User: The target is the ribosomal-processing cysteine protease Prp from unclassified Dehalobacter.

Target sequence: MIKVSVSNNGFSVHGHANFKPYGEDIVCSAVSAITQSIANGLYKFCDASYASHEGLLAVYVSNPDDCCKALLFSLRYGLQQIQKEFPEYLSLTEVWDCA

Starting nanobody, numbered sequentially: QVQLVESGGGLVQAGGSLRLSCAASGFTSSYDDWHWYRQAPGKEREWVAAIITYYGETHYADSVKGRFTISRDNAKNTVYLQMNSLKPEDTAVYYCNVLDYEDEDPIYNYWGQGTQVTVSS

Computed backbone of the complex, before any changes:
Amino acid sequence: MIKVSVSNNGFSVHGHANFKPYGEDIVCSAVSAITQSIANGLYKFCDASYASHEGLLAVYVSNPDDCCKALLFSLRYGLQQIQKEFPEYLSLTEVWDCA
Amino acid sequence: QVQLVESGGGLVQAGGSLRLSCAASGFTSSYDDWHWYRQAPGKEREWVAAIITYYGETHYADSVKGRFTISRDNAKNTVYLQMNSLKPEDTAVYYCNVLDYEDEDPIYNYWGQGTQVTVSS
């Protein structure tokens, strides 16, 4: 299972590893494509720091403006659609609540 | 039950230093991310620093780089934020956050209650 956390301050992806050859895991490929695209956008337009290791991609954004929030909203929305279709393959958590 | 308790906040003059602590109880993960956030009155919460426990890797917001240092004491299950060269704009409530992703699904998200830091000019 791929585990993702998303907030206005960035995102992290855990268990993001290519264990299956040639697209057998379409969920892993879809998550990889969208998270990498958003990470590149955040790095270009935002005050962002990132970590990339086998099975981990994380992007931290300090003091995000509306552009950064829109990128993170788009990431959240796309991942929610994947989770809705493939709930046993993707866990999505939102991180910014003071509760 | 997991609890995070921040401490070490207070009033300090500009240019001074403080060390914040975040102690966890009921938490036994070794694959987790620790974060410091801060929130000034009337502003949105801002990410400050992170430490990725498994790699010992640290990350900082540009506004605090070179001034703040995040560290972890594995034996005490405690994360620290050393804040040097403090500025009035660092005034905020500082929150500790832990994302635990080791053995559980979904990711567990824990927050402390916050500790006040006030930097006077």
């Amino acid at each position: 299972m791929i585990k993702v956390s998303v907030s206005n301050n960035g995102f992290s992806v855990h268990g993001h590893a290519n264990f299956k050859p040639y697209g057998e895991d379409i969920v892993c490929s879809a998550v990889s494509a969208i998270t990498q695209s958003i990470a590149n956008g955040l790095y270009k337009f935002c005050d962002a720091s990132y970590a990339s290791h086998e099975g981990l991609l994380a992007v931290y954004v300090s003091n995000p403006d509306d552009c950064c929030k829109a990128l993170l909203f788009s990431l959240r929305y796309g991942l929610q659609q994947i989770q809705k279709e493939f709930p046993e393959y993707l866990s999505l958590t939102e991180v910014w609540d003071c509760a | 039950q997991v609890q995070l308790v921040e401490s070490g906040g207070g009033l300090v003059q500009a240019g001074g230093s403080l060390r914040l602590s975040c102690a966890a109880s009921g938490f036994t993960s070794s694959y987790d991310d620790w974060h410091w956030y801060r929130q000034a009155p009337g502003k949105e919460r801002e990410w400050v620093a992170a430490i990725i426990t498994y790699y010992g890797e640290t990350h900082y917001a540009d506004s605090v780089k070179g001034r703040f240092t995040i560290s972890r004491d594995n034996a005490k299950n405690t994360v620290y934020l050393q804040m040097n060269s403090l500025k009035p704009e660092d005034t905020a409530v500082y929150y500790c956050n832990v994302l635990d992703y080791e053995d559980e699904d979904p990711i567990y998200n824990y927050w402390g209650q916050g500790t006040q830091v006030t930097v006077s000019s």

The structures and binding effects discussed here may be plausible, but all are computed and none is measured.

What does D33W do in the nanobody's CDR1?

Model: The predicted effect is strongly negative. Binder Asp33 only grazes target His14 and Tyr60, and with tryptophan the model cannot place the nanobody reliably. The large ring may not fit there.

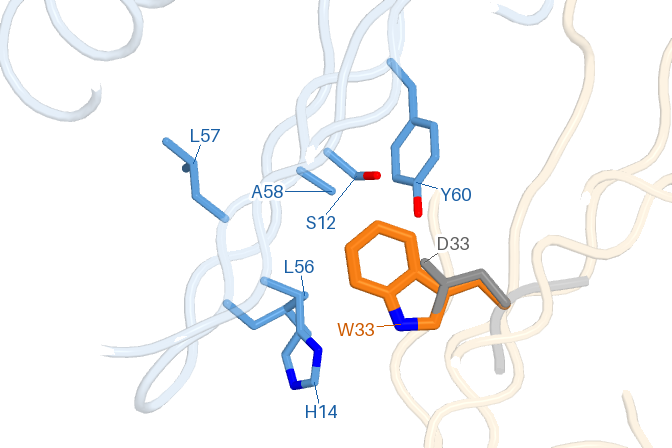
D33W near target His14 and Tyr60, with the old side chain gray, the new one orange and target residues blue. Dashes in these pictures mark polar contacts in a single prediction; the text follows the consensus of the predictions, so the two can differ.

User: What about Y101D in CDR3?

Model: Predicted binding is unchanged. Binder Tyr101 rests against target His14 and hydrogen-bonds through its backbone to Lys3. Aspartate instead forms a salt bridge with Lys3 and a hydrogen bond to His14, apparently an even trade. The starting sequence remains the working design.

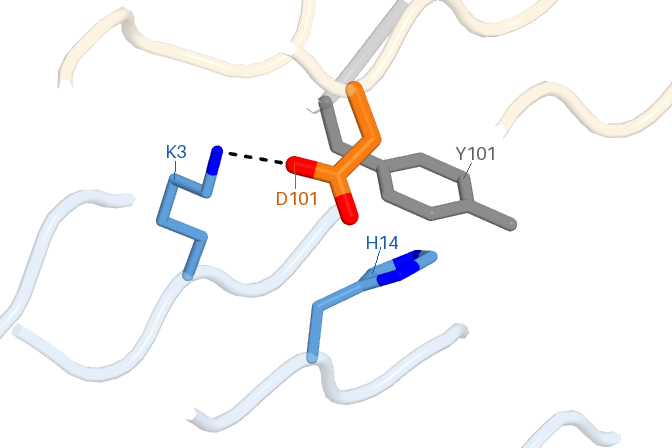
Y101D with target Lys3 and His14.

User: And Y55V in CDR2 with N97K in CDR3?

Model: The pair is computed to be highly unfavorable, leaving no dependable binding arrangement. Binder Tyr55 lies against target His53 and Leu56, while Asn97 brushes Val95. Valine may be too short, or lysine's charge may suit a nonpolar neighbor poorly, but this variant cannot separate the two.

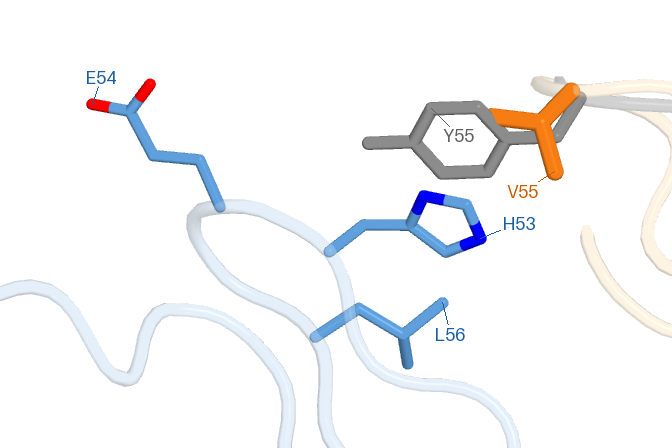
Y55V, laid onto the earlier design's pose, with target His53, Glu54 and Leu56.

User: How does Y31S in CDR1 fare with E57T in CDR2?

Model: Predicted binding stays about level. Serine gives up binder Tyr31's faint contacts with target His14 and Gly55. Threonine keeps Glu57's hydrogen bond to target His53, suggesting that this bond needs no negative charge.

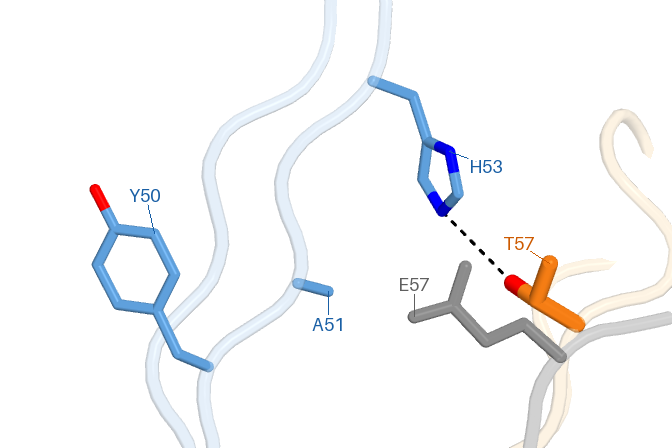
E57T with target Tyr50, Ala51 and His53.

User: What happens with D33M?

Model: Predicted binding is sharply reduced, and the docking becomes uncertain. Methionine is flexible but, like tryptophan, larger and less polar than aspartate. The space by target His14 and Tyr60 probably prefers a small polar group.

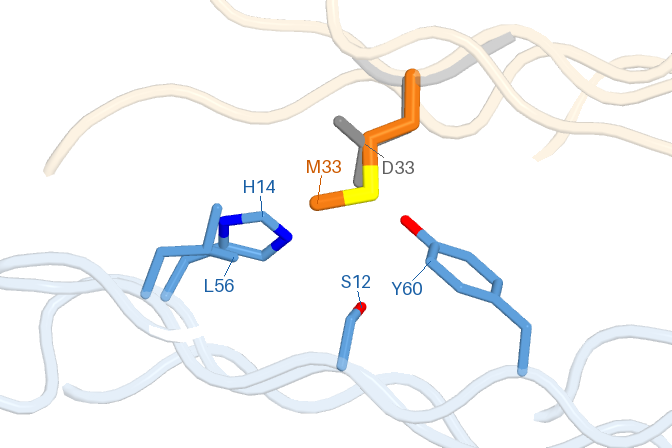
D33M, laid onto the earlier design's pose, with target Ser12, His14, Leu56 and Tyr60.

User: What about A50Y in CDR2 plus E102I in CDR3?

Model: Their predicted effect is very negative, with no trustworthy placement. Binder Ala50 sits against target Tyr60, where another ring could crowd it. Isoleucine also removes an acid near target Lys3, so either edit could be responsible.

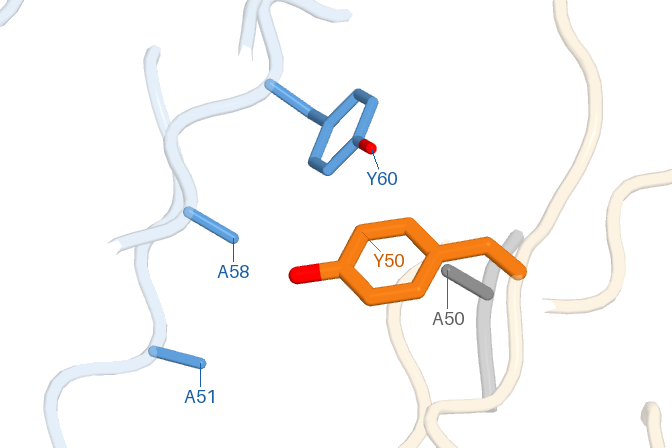
A50Y with target Ala51, Ala58 and Tyr60.

User: And N109D in CDR3?

Model: The computed effect is neutral. The similarly shaped asparagine and aspartate both lean on target Val95. A backbone hydrogen bond to target Lys3 simply moves from binder Tyr101 to Glu102.

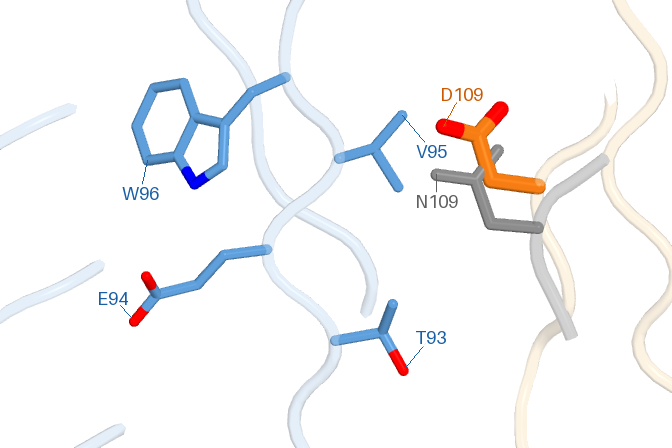
N109D with target Thr93, Glu94, Val95 and Trp96.

User: What does P106G do in that loop?

Model: It is computed to be favorable, and this variant becomes the working design. Binder Pro106 skims target Ser91 and Thr93, and glycine skims Lys3 and Ser91. Such light contacts do not explain the gain. Removing proline's rigid ring may let CDR3 settle better against the target's strands.

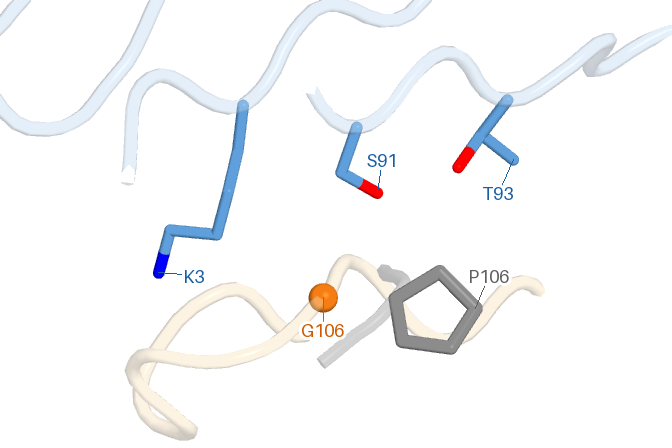
P106G with target Lys3, Ser91 and Thr93.

User: On that background, what about D33W with I107L in CDR3?

Model: Predicted binding is greatly reduced, and no convincing complex emerges. Binder Ile107 lies along target Lys3, Val4 and Ser5, where leucine's different branching could matter. However, D33W alone was already disruptive, so this says little about leucine.

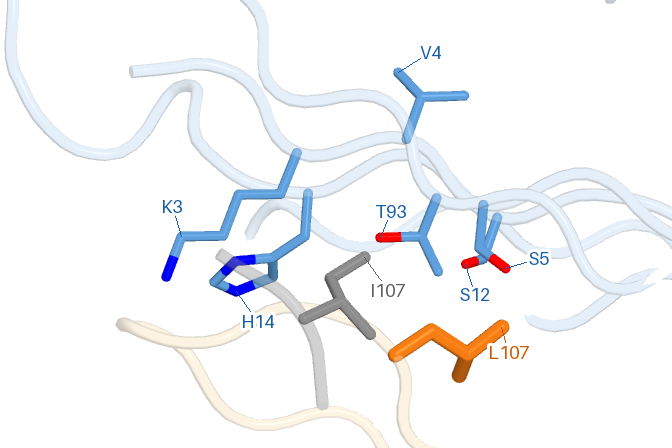
I107L with target Lys3, Val4, Ser5 and Thr93.

User: And Y101V together with G106S?

Model: This variant is computed to be very unfavorable and has no reliable placement. Valine offers target His14 neither a ring nor a polar group, while serine could restrict the backbone at binder position 106. Neither edit is isolated.

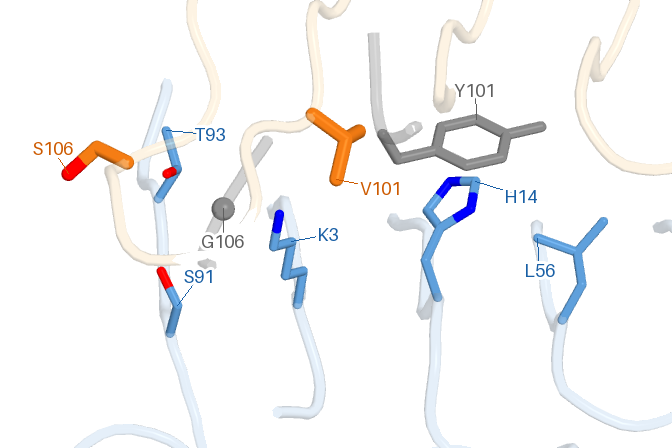
Y101V and G106S with target Lys3, His14, Ser91 and Thr93.

User: How does E102D do?

Model: The predicted effect is negative. Both acids make only marginal contact with target Lys3, so the local chemistry explains little. Elsewhere, binder Tyr31 gains hydrogen bonds, but Tyr37 leaves target Asn9, Trp47 loses its backbone pairing with Ser62, and Ile107 leaves Ser5. The nanobody may be shifting as a whole.

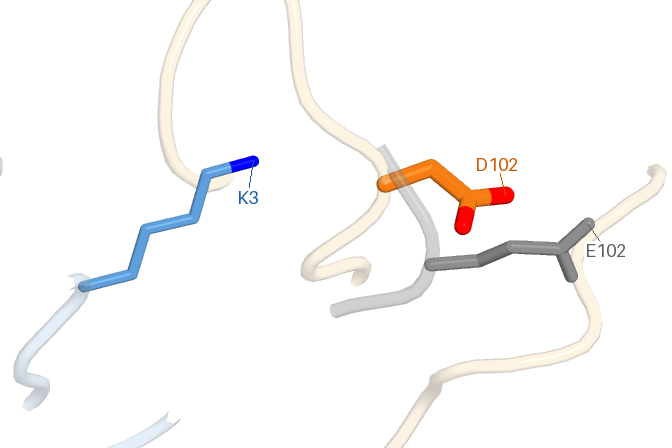
E102D with target Lys3.

User: What about E57R?

Model: Predicted binding is reduced by a wide margin. Arginine loses the hydrogen bond to target His53 that glutamate and threonine both make, reaching the Tyr50 backbone and Ala51 instead. Despite new bonds elsewhere, binder Glu44 loses its salt bridge to target Lys69, and the framework contacts of Tyr37 and Trp47 suffer again. The long, positive side chain probably displaces the binder.

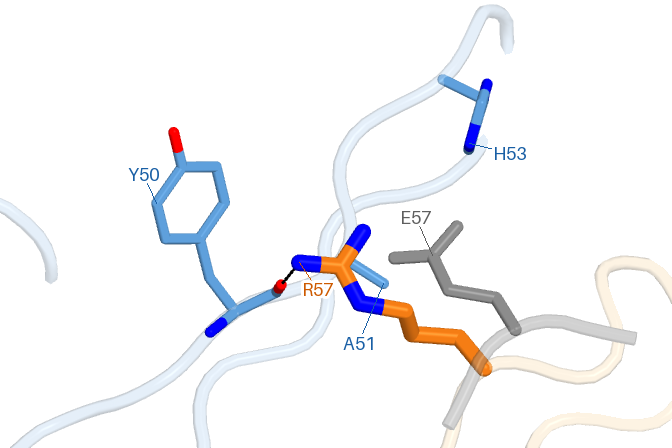
E57R with target Tyr50, Ala51 and His53.

User: And D103N in CDR3?

Model: Predicted binding is essentially unchanged, although binder Tyr31 gains a hydrogen bond to target His14. Position 103 bonds to target Lys3 through its backbone with either residue, so the charge seems dispensable.

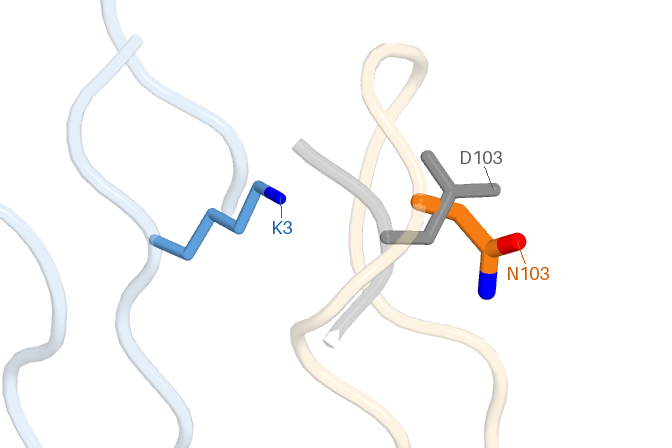
D103N with target Lys3.

User: What does D103H do?

Model: Its predicted effect is also neutral. The backbone bond to target Lys3 survives, as might be expected of a contact needing no side chain. Binder Tyr31 meets target His14 and Tyr101 bonds to Ser12, but neither histidine nor asparagine is carried forward.

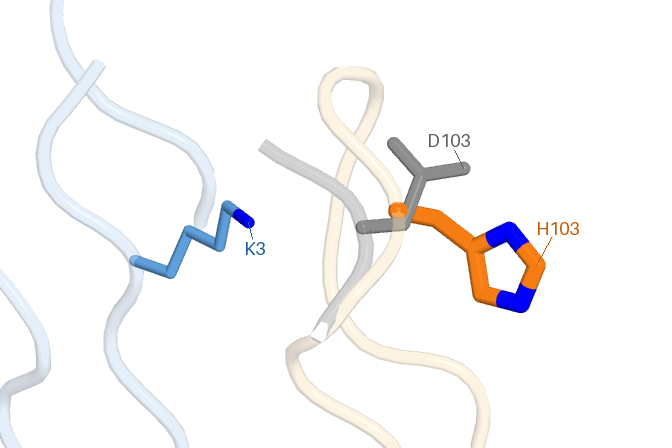
D103H with target Lys3.

User: How about Y54E in CDR2 with D103G?

Model: Predicted binding is improved, and both edits join P106G in the working design. Binder position 54 has no lasting target contact before or after, and Gly103 keeps the backbone bond to target Lys3. Elsewhere, binder Asp33 now hydrogen-bonds to target Tyr60 and Tyr31 rests on His14, while Tyr55 leaves Leu56. The benefit looks indirect and cannot be assigned to either edit.

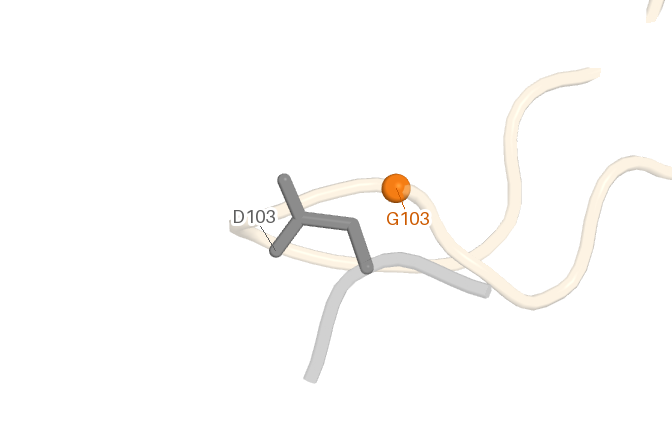
D103G, with no target residue close enough to be drawn.

User: And Y101F?

Model: That edit is computed to be unfavorable. Phenylalanine keeps the contacts with target Lys3 and His14, but binder Asp33 switches from target Tyr60 to His14, and Asp105 loses its backbone bond to Ser91. Since aspartate was tolerated earlier, a polar group at position 101 may help keep the loops in place.

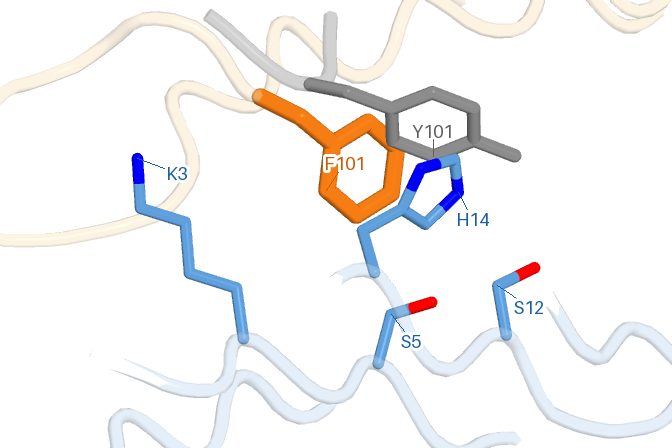
Y101F with target Lys3, Ser5, Ser12 and His14.

User: Which design comes out best overall?

Model: The one carrying Y54E, D103G and P106G. Its predicted binding is improved over the start, and its modelled interface is moderately confident.

Final sequence: QVQLVESGGGLVQAGGSLRLSCAASGFTSSYDDWHWYRQAPGKEREWVAAIITEYGETHYADSVKGRFTISRDNAKNTVYLQMNSLKPEDTAVYYCNVLDYEGEDGIYNYWGQGTQVTVSS

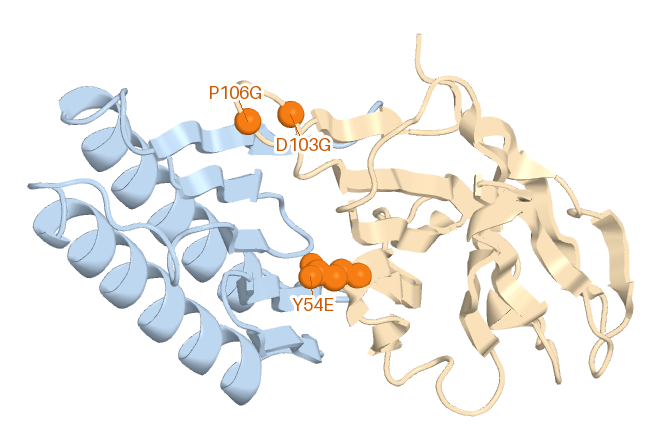
The final complex, with the target pale blue, the binder pale orange and side chains that differ from the start as orange spheres.

User: What does this target want from a binder?

Model: The predictions favor a binder that surrounds target Tyr60, here with Asp33, His35, Trp47, Ala50 and His59. Position 33 appears to need a small polar side chain, and 57 a hydrogen-bond partner for target His53, such as glutamate or threonine. The better designs also keep framework contacts from Tyr37 to target Asn9, Trp47 to Ser62, and Glu44 to Lys69.

In CDR3, the predictions favor backbone hydrogen bonds to target Lys3, Ser91 and Thr93, with nonpolar Ile107 along Lys3 to Ser5 and Leu99 against Val95. Glycine is preferred to proline at 106 and is compatible with 103, while 101 seems to want a polar group beside target His14.

They argue against large nonpolar residues at 33, arginine at 57, aspartate at 102 and phenylalanine at 101. Y55V, N97K, A50Y, E102I, Y101V and G106S are suspect, but only as members of pairs.